# Substitutions in a nanobody designed against an Imm33 protein

The target was an immunity protein Imm33 domain-containing protein from Microbacteriaceae.

Target sequence, possibly a single domain: MDGELTVGASLSLIGGAWSWPVHGLRHPPTTHTTGWYLWTGELSDADDFFLPWHLSHVLERLPLLGRVLESPPGSRFVVAPGYEDVWHDPSLSDV

Starting nanobody, numbered sequentially along the chain: EVQLAESGGGLVEPGGSLRLSCAASGRGFFILTMGWGRQAPGKQRELVATIKYSGRTDYVDSVKGRFTISRDNAKNTVYLQMNSLKPEDTAVYYCNALYLDSDSELPDSWGQGTQVTVSS

Predicted starting complex, target first:
Amino acid sequence: MDGELTVGASLSLIGGAWSWPVHGLRHPPTTHTTGWYLWTGELSDADDFFLPWHLSHVLERLPLLGRVLESPPGSRFVVAPGYEDVWHDPSLSDV
Amino acid sequence: EVQLAESGGGLVEPGGSLRLSCAASGRGFFILTMGWGRQAPGKQRELVATIKYSGRTDYVDSVKGRFTISRDNAKNTVYLQMNSLKPEDTAVYYCNALYLDSDSELPDSWGQGTQVTVSS
Repeated sequence: MDGELTVGASLSLIGGAWSWPVHGLRHPPTTHTTGWYLWTGELSDADDFFLPWHLSHVLERLPLLGRVLESPPGSRFVVAPGYEDVWHDPSLSDV
Repeated sequence: EVQLAESGGGLVEPGGSLRLSCAASGRGFFILTMGWGRQAPGKQRELVATIKYSGRTDYVDSVKGRFTISRDNAKNTVYLQMNSLKPEDTAVYYCNALYLDSDSELPDSWGQGTQVTVSS
């Protein structure tokens, strides 16, 4: 996957003041995005909740996510050290 | 830490039903897996049903088809619907939660238990 592609990442995750678990969900990708959205804590509908972050920086900071980020569109996950739950959410793909 | 409060136990005739509930209290923790264990008199505690955050479940064979576990992630609450109860289901039922604490450890917690008695 091209490391210059982006994910949407919550400010809590980008800013380094976060705690596990990391949540993720994947919409269909576009020209410049992986379709991934990553966050910690409570999910918010705020327009600025997710900010763009390069996939290469995500993998550098969160190497634990490497395998799970290969999951196809429609996937969701909850990950922490020693814990991984990955599943399909049909609402992410069928719209 | 995470505190677990069970309810819904009681006395029921064979073939009857009970619904157990367990609420986890405490903000700042993320509850990963919830479940139910039971301990009959003179026996060791056994885990009978678990449910992950995703809703994926697992059961021991002796309760499959009779017990259904479910959870409400918004309320950090787990339920156990127990149908077709048998005398051998008599036990104290304990709520269990695997959670992530502030040190990124995966401790689990057990409730105080609720008695289920299946007797004529």

All structures and outcomes here are computed predictions, and real binding may differ.

## 1. F30E+L98V

We begin with two nanobody residues: F30 in CDR1 lay against target P21 and H23, while L98 in CDR3 grazed target Y83. Replacing both reduced predicted binding, and the starting design stayed as the parent sequence. The mutant had no reliable placement on the target. Trading an aromatic ring for a charge may have cost nonpolar contact, though either substitution could be responsible.

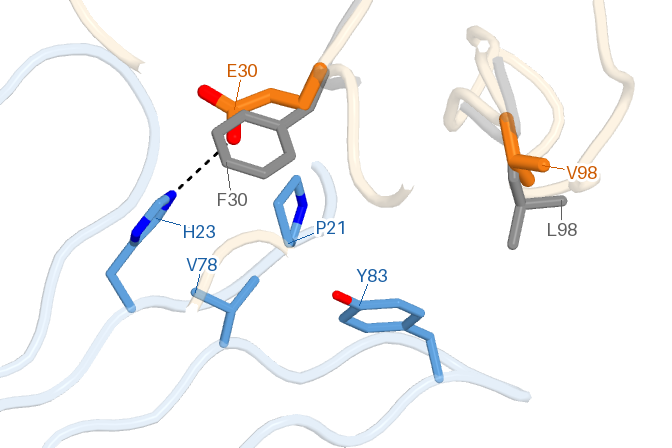
F30E+L98V near target P21, H23 and Y83, with old side chains gray, new ones orange and target residues blue. Only one of the repeated predictions is pictured each time, with dashes for its possible hydrogen bonds; some don't hold up in repeat predictions, and the text doesn't count them.

## 2. S104Q

In CDR3, S104 only brushed target W20. Glutamine here was computed to be favorable and was carried forward. It rested against target S19 and W20 and hydrogen-bonded to the W20 backbone, probably because its longer side chain brought a polar group within reach of that loop.

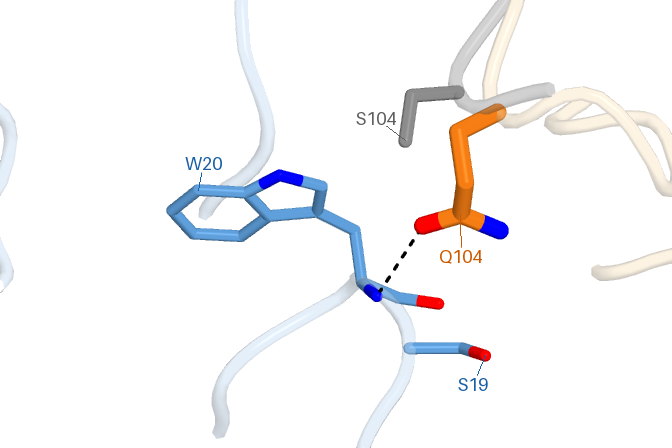
S104Q beside target S19 and W20.

## 3. L100W+D103N+E105Q

Staying in CDR3, L100 touched target W20, P21 and A80, while D103 and E105 had no lasting contacts. Predicted binding improved, and this mutant became the parent sequence. W100 covered target W20, A80 and P81, although Q104 slipped off W20. Neither N103 nor Q105 engaged the target. The broad indole may suit this nonpolar patch, but removing negative charge could also help against an acidic target.

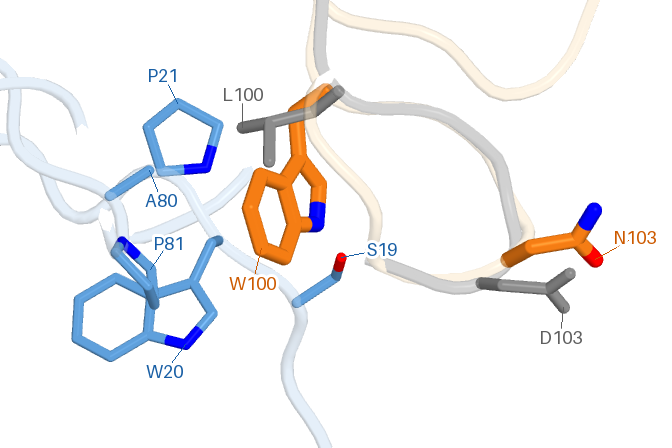
L100W and D103N with target W20, P21, A80 and P81.

## 4. L32S

Back in CDR1, L32 contacted target P21 and Y83. Serine sharply reduced predicted binding and was not kept. No dependable complex emerged, suggesting that a small polar side chain cannot replace leucine against those rings.

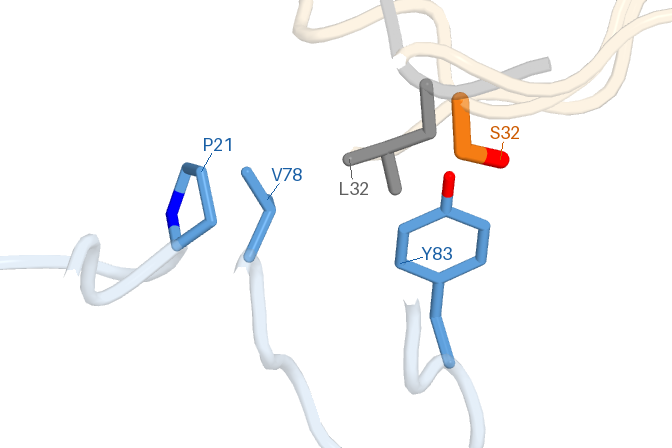
L32S near target P21, V78 and Y83.

## 5. Y53W

Now consider CDR2, where Y53 leaned on target V78 and W87 and made backbone hydrogen bonds with Y83 and D85. The substitution was computed to be unfavorable, so tyrosine stayed. W53 touched target H23 and V78, but the W87 contact and those hydrogen bonds disappeared, as did the backbone bond from neighboring S54 to target D85. The larger ring probably nudged CDR2 away from the target strand.

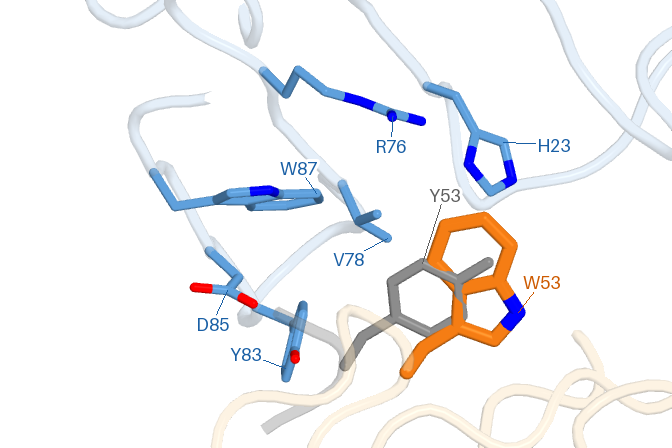
Y53W among target H23, V78, Y83, D85 and W87.

## 6. W100L

This mutant restored leucine where W100 lay over target W20, A80 and P81, leaving N103 and Q105 in place. Predicted binding was reduced, and the parent sequence kept its tryptophan. L100 traded target P81 for P21, while Q104 picked up contact with S19 and a hydrogen bond to the W20 backbone. Here we can isolate a benefit of tryptophan, plausibly its wider nonpolar face.

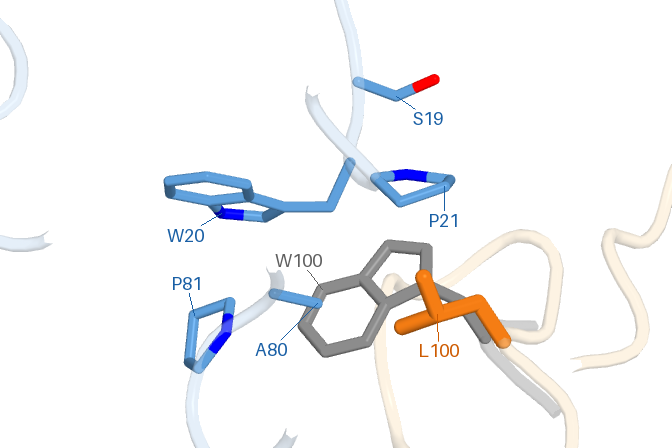
W100L with target W20, P21, A80 and P81.

## 7. F30V+S54M

F30 sat against target P21 and H23. S54, in CDR2, touched target W87 and hydrogen-bonded to D85 through both backbone and side chain. Changing the pair was computed to be strongly unfavorable, and the mutant was dropped. Its position on the target was uncertain. Valine offers less surface and methionine lacks a hydroxyl, so either may have contributed.

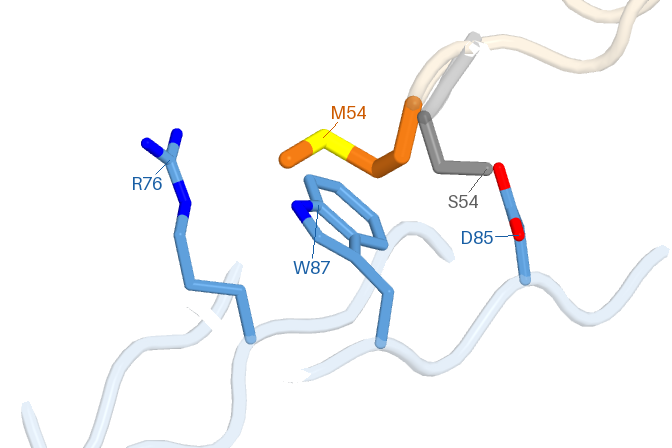
S54M, laid onto the earlier design's pose, near target R76, D85 and W87.

## 8. L32I+Y53L+S54F

Here L32 was replaced at target P21 and Y83, together with Y53 and S54, which held the strand bearing target D85 and W87. Predicted binding was greatly reduced, so the parent sequence stood. The mutant could not be placed with confidence. All the new side chains were hydrophobic, which suggests that hydrophobicity cannot stand in for shape and hydrogen bonding.

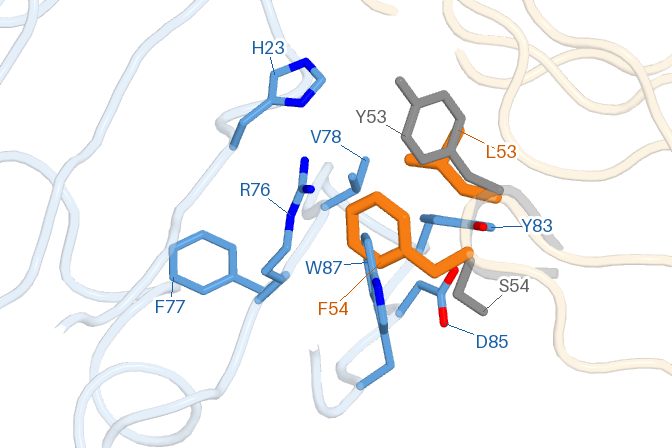
S54F and Y53L, laid onto the earlier design's pose, near target V78, Y83, D85 and W87.

## 9. F30L+Y53I

Two aromatics became aliphatic: F30, at target P21 and H23, and Y53, at target V78 and W87. The result was computed to be highly unfavorable and was set aside. No convincing binding mode remained. Flat rings may fit these surfaces better, although we cannot separate the substitutions.

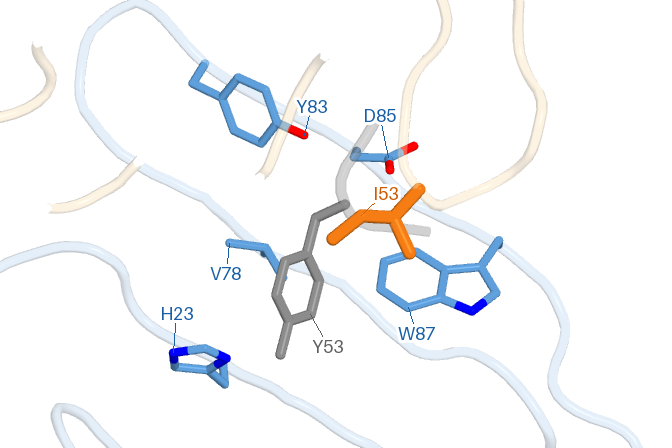
Y53I near target V78, Y83, D85 and W87.

## 10. S54F+L106F

Phenylalanine replaced both S54, the partner of target D85 and W87, and L106, which rested on target G82 from CDR3. Predicted binding was much reduced, and neither substitution was retained. The complex was poorly defined. Losing the serine hydroxyl is a plausible cause, but crowding at nanobody position 106 is also possible.

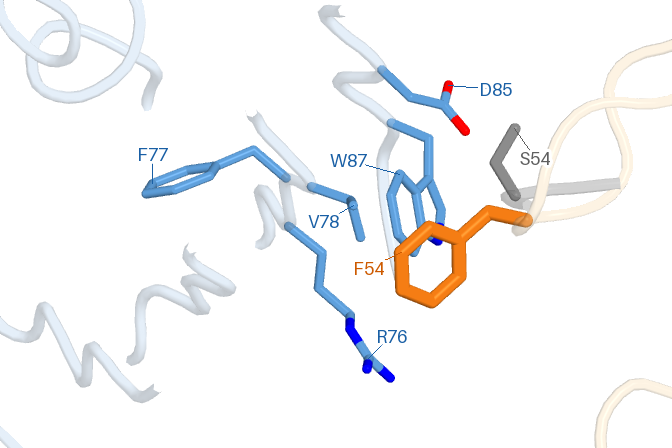
S54F, laid onto the earlier design's pose, near target V78, D85 and W87.

## 11. S54Y

This time only S54 changed, at its site beside target D85 and W87. Tyrosine was computed to be unfavorable, leaving the parent sequence in place. Y54 hydrogen-bonded to target H23 and touched H23, V78 and W87, but no longer bonded to D85. Nanobody Y53 moved toward H23, giving up V78, W87 and its own backbone bond to D85. Elsewhere, R56 gained target W87 and L106 gained Y83. These new contacts apparently did not repay the lost hold on D85.

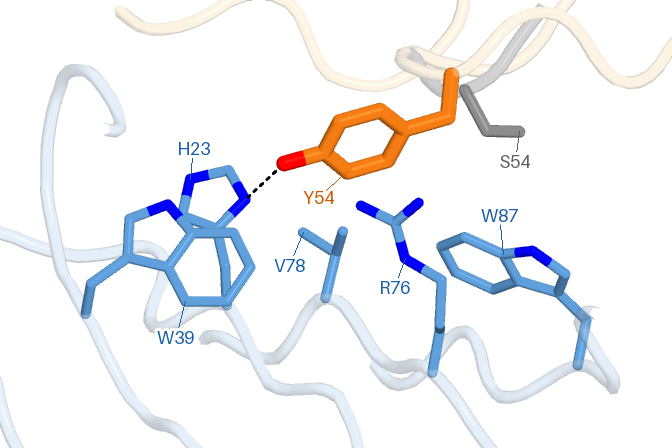
S54Y, with the old binder laid onto the new pose, near target H23, V78 and W87.

## 12. L32Y+R56K

L32 touched target P21 and Y83, and R56 in CDR2 hydrogen-bonded to the backbone of target V86. Together the substitutions markedly reduced predicted binding and were discarded. There was no trustworthy arrangement to inspect. Tyrosine may be too bulky here, or lysine may preserve arginine's charge without its hydrogen-bonding reach.

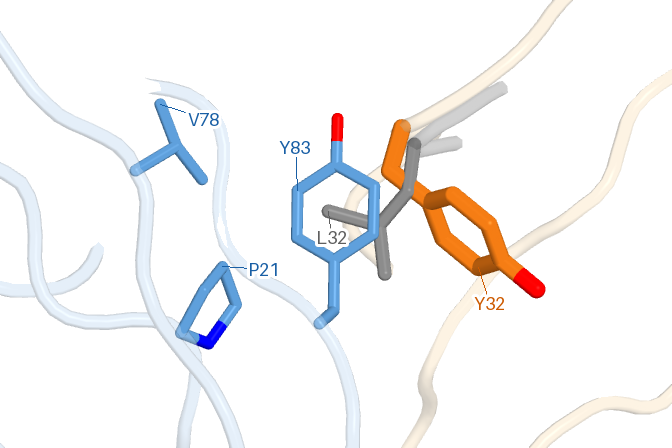
L32Y near target P21, V78 and Y83.

## 13. S54E

We return to S54 and its hydrogen bonds with target D85. Glutamate was computed to be very unfavorable, so serine remained. The model found no credible complex. A carboxylate cannot ordinarily donate a hydrogen bond as serine does, and it would probably repel D85.

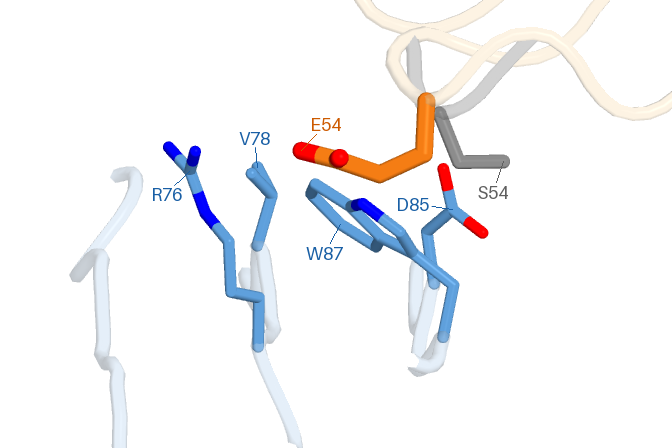
S54E, laid onto the earlier design's pose, near target R76, D85 and W87.

## 14. L32D+S54G

This mutant altered L32, against target P21 and Y83, and S54, against target D85 and W87. Predicted binding was severely reduced, and the parent sequence was retained. The interface could not be modelled reliably. Aspartate would put charge on a nonpolar patch, while glycine would remove the hydroxyl, and either could explain the loss.

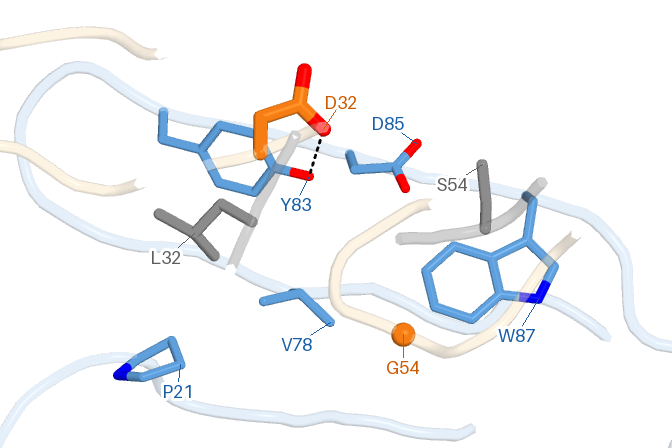
L32D+S54G near target P21, Y83, D85 and W87.

## 15. T33R+P107G

T33 in CDR1 made only glancing contact with target Y83, and P107 in CDR3 had no persistent partner. Predicted binding was greatly improved, making this mutant the parent sequence. R33 now lay against Y83, as did nanobody K52, and both W100 and Q104 gained hydrogen bonds to target S19. G107 still made no steady contact. Arginine's long side chain may suit the tyrosine ring, and glycine may have let CDR3 settle, but neither was tested alone.

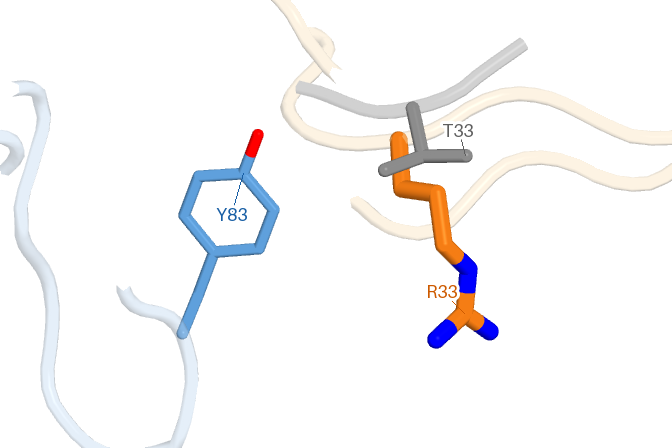
T33R beside target Y83.

## 16. R33A+W100L+L106K

In the parent sequence, R33 contacted target Y83, W100 engaged S19, W20, A80 and P81, and L106 touched G82. Replacing all three was computed to be strongly unfavorable, and the mutant was not adopted. A33 scarcely reached Y83, L100 lay on W20, P21 and A80 without bonding to S19, and K106 hydrogen-bonded to the G82 backbone. Nanobody L32 lost target P21, K52 lost Y83, and Q104 switched its hydrogen bond from S19 to the W20 backbone. Thinner coverage of Y83 and the S19 loop probably contributed, though the individual effects are unresolved.

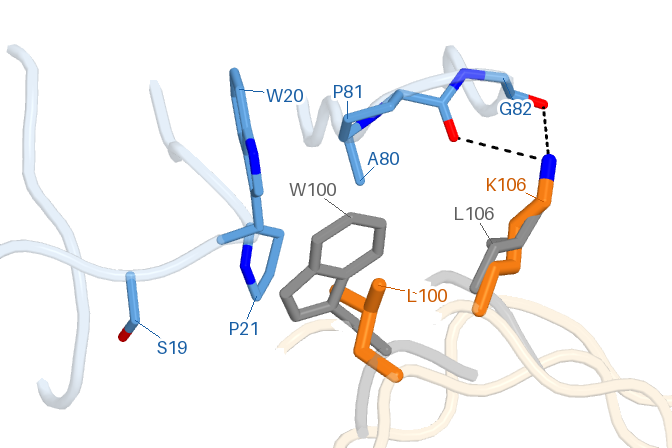
W100L and L106K with target S19, W20, P21, A80, P81 and G82.

## What this target wants from a binder

The best design was mutant 15, carrying T33R+L100W+D103N+S104Q+E105Q+P107G. Its modelled interface was confident, and its predicted binding was greatly improved over the start.

Final sequence: EVQLAESGGGLVEPGGSLRLSCAASGRGFFILRMGWGRQAPGKQRELVATIKYSGRTDYVDSVKGRFTISRDNAKNTVYLQMNSLKPEDTAVYYCNALYWDSNQQLGDSWGQGTQVTVSS

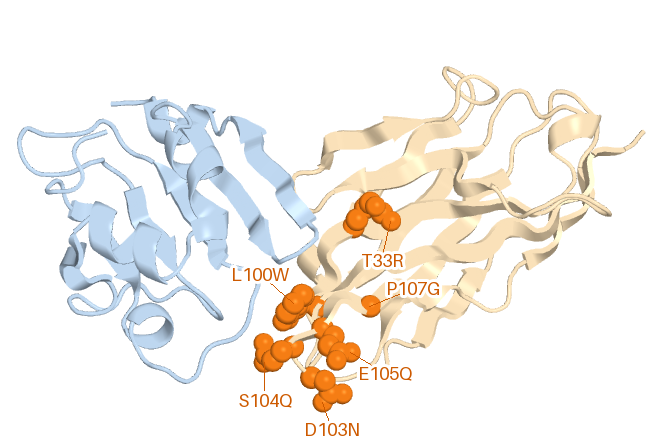
The final complex, with the target pale blue, the binder pale orange and side chains that differ from the start as orange spheres.

The predictions favor a CDR2 that follows the target strand from Y83 to W87. That means tyrosine at nanobody position 53, against target V78, and a small hydroxyl-bearing serine at 54 for target D85. K52 and R56 added hydrogen bonds to the target backbone at E84 and V86.

In CDR1, they favor nonpolar leucine at 32 against target P21 and Y83. Aromatic F30 over target P21 and H23, and long R33 against Y83, also appear useful, though neither was changed alone.

In CDR3, they favor broad tryptophan at 100 over target W20, A80 and P81, and glutamine at 104 reaching the S19 loop. L106 on target G82, flexible G107 and neutral residues at 103 and 105 have support only from combined substitutions.

Finally, the predictions argue against bulk or negative charge at nanobody position 54, a larger ring at 53, a small polar residue at 32, and new contacts gained at the expense of hydrogen bonds to target D85.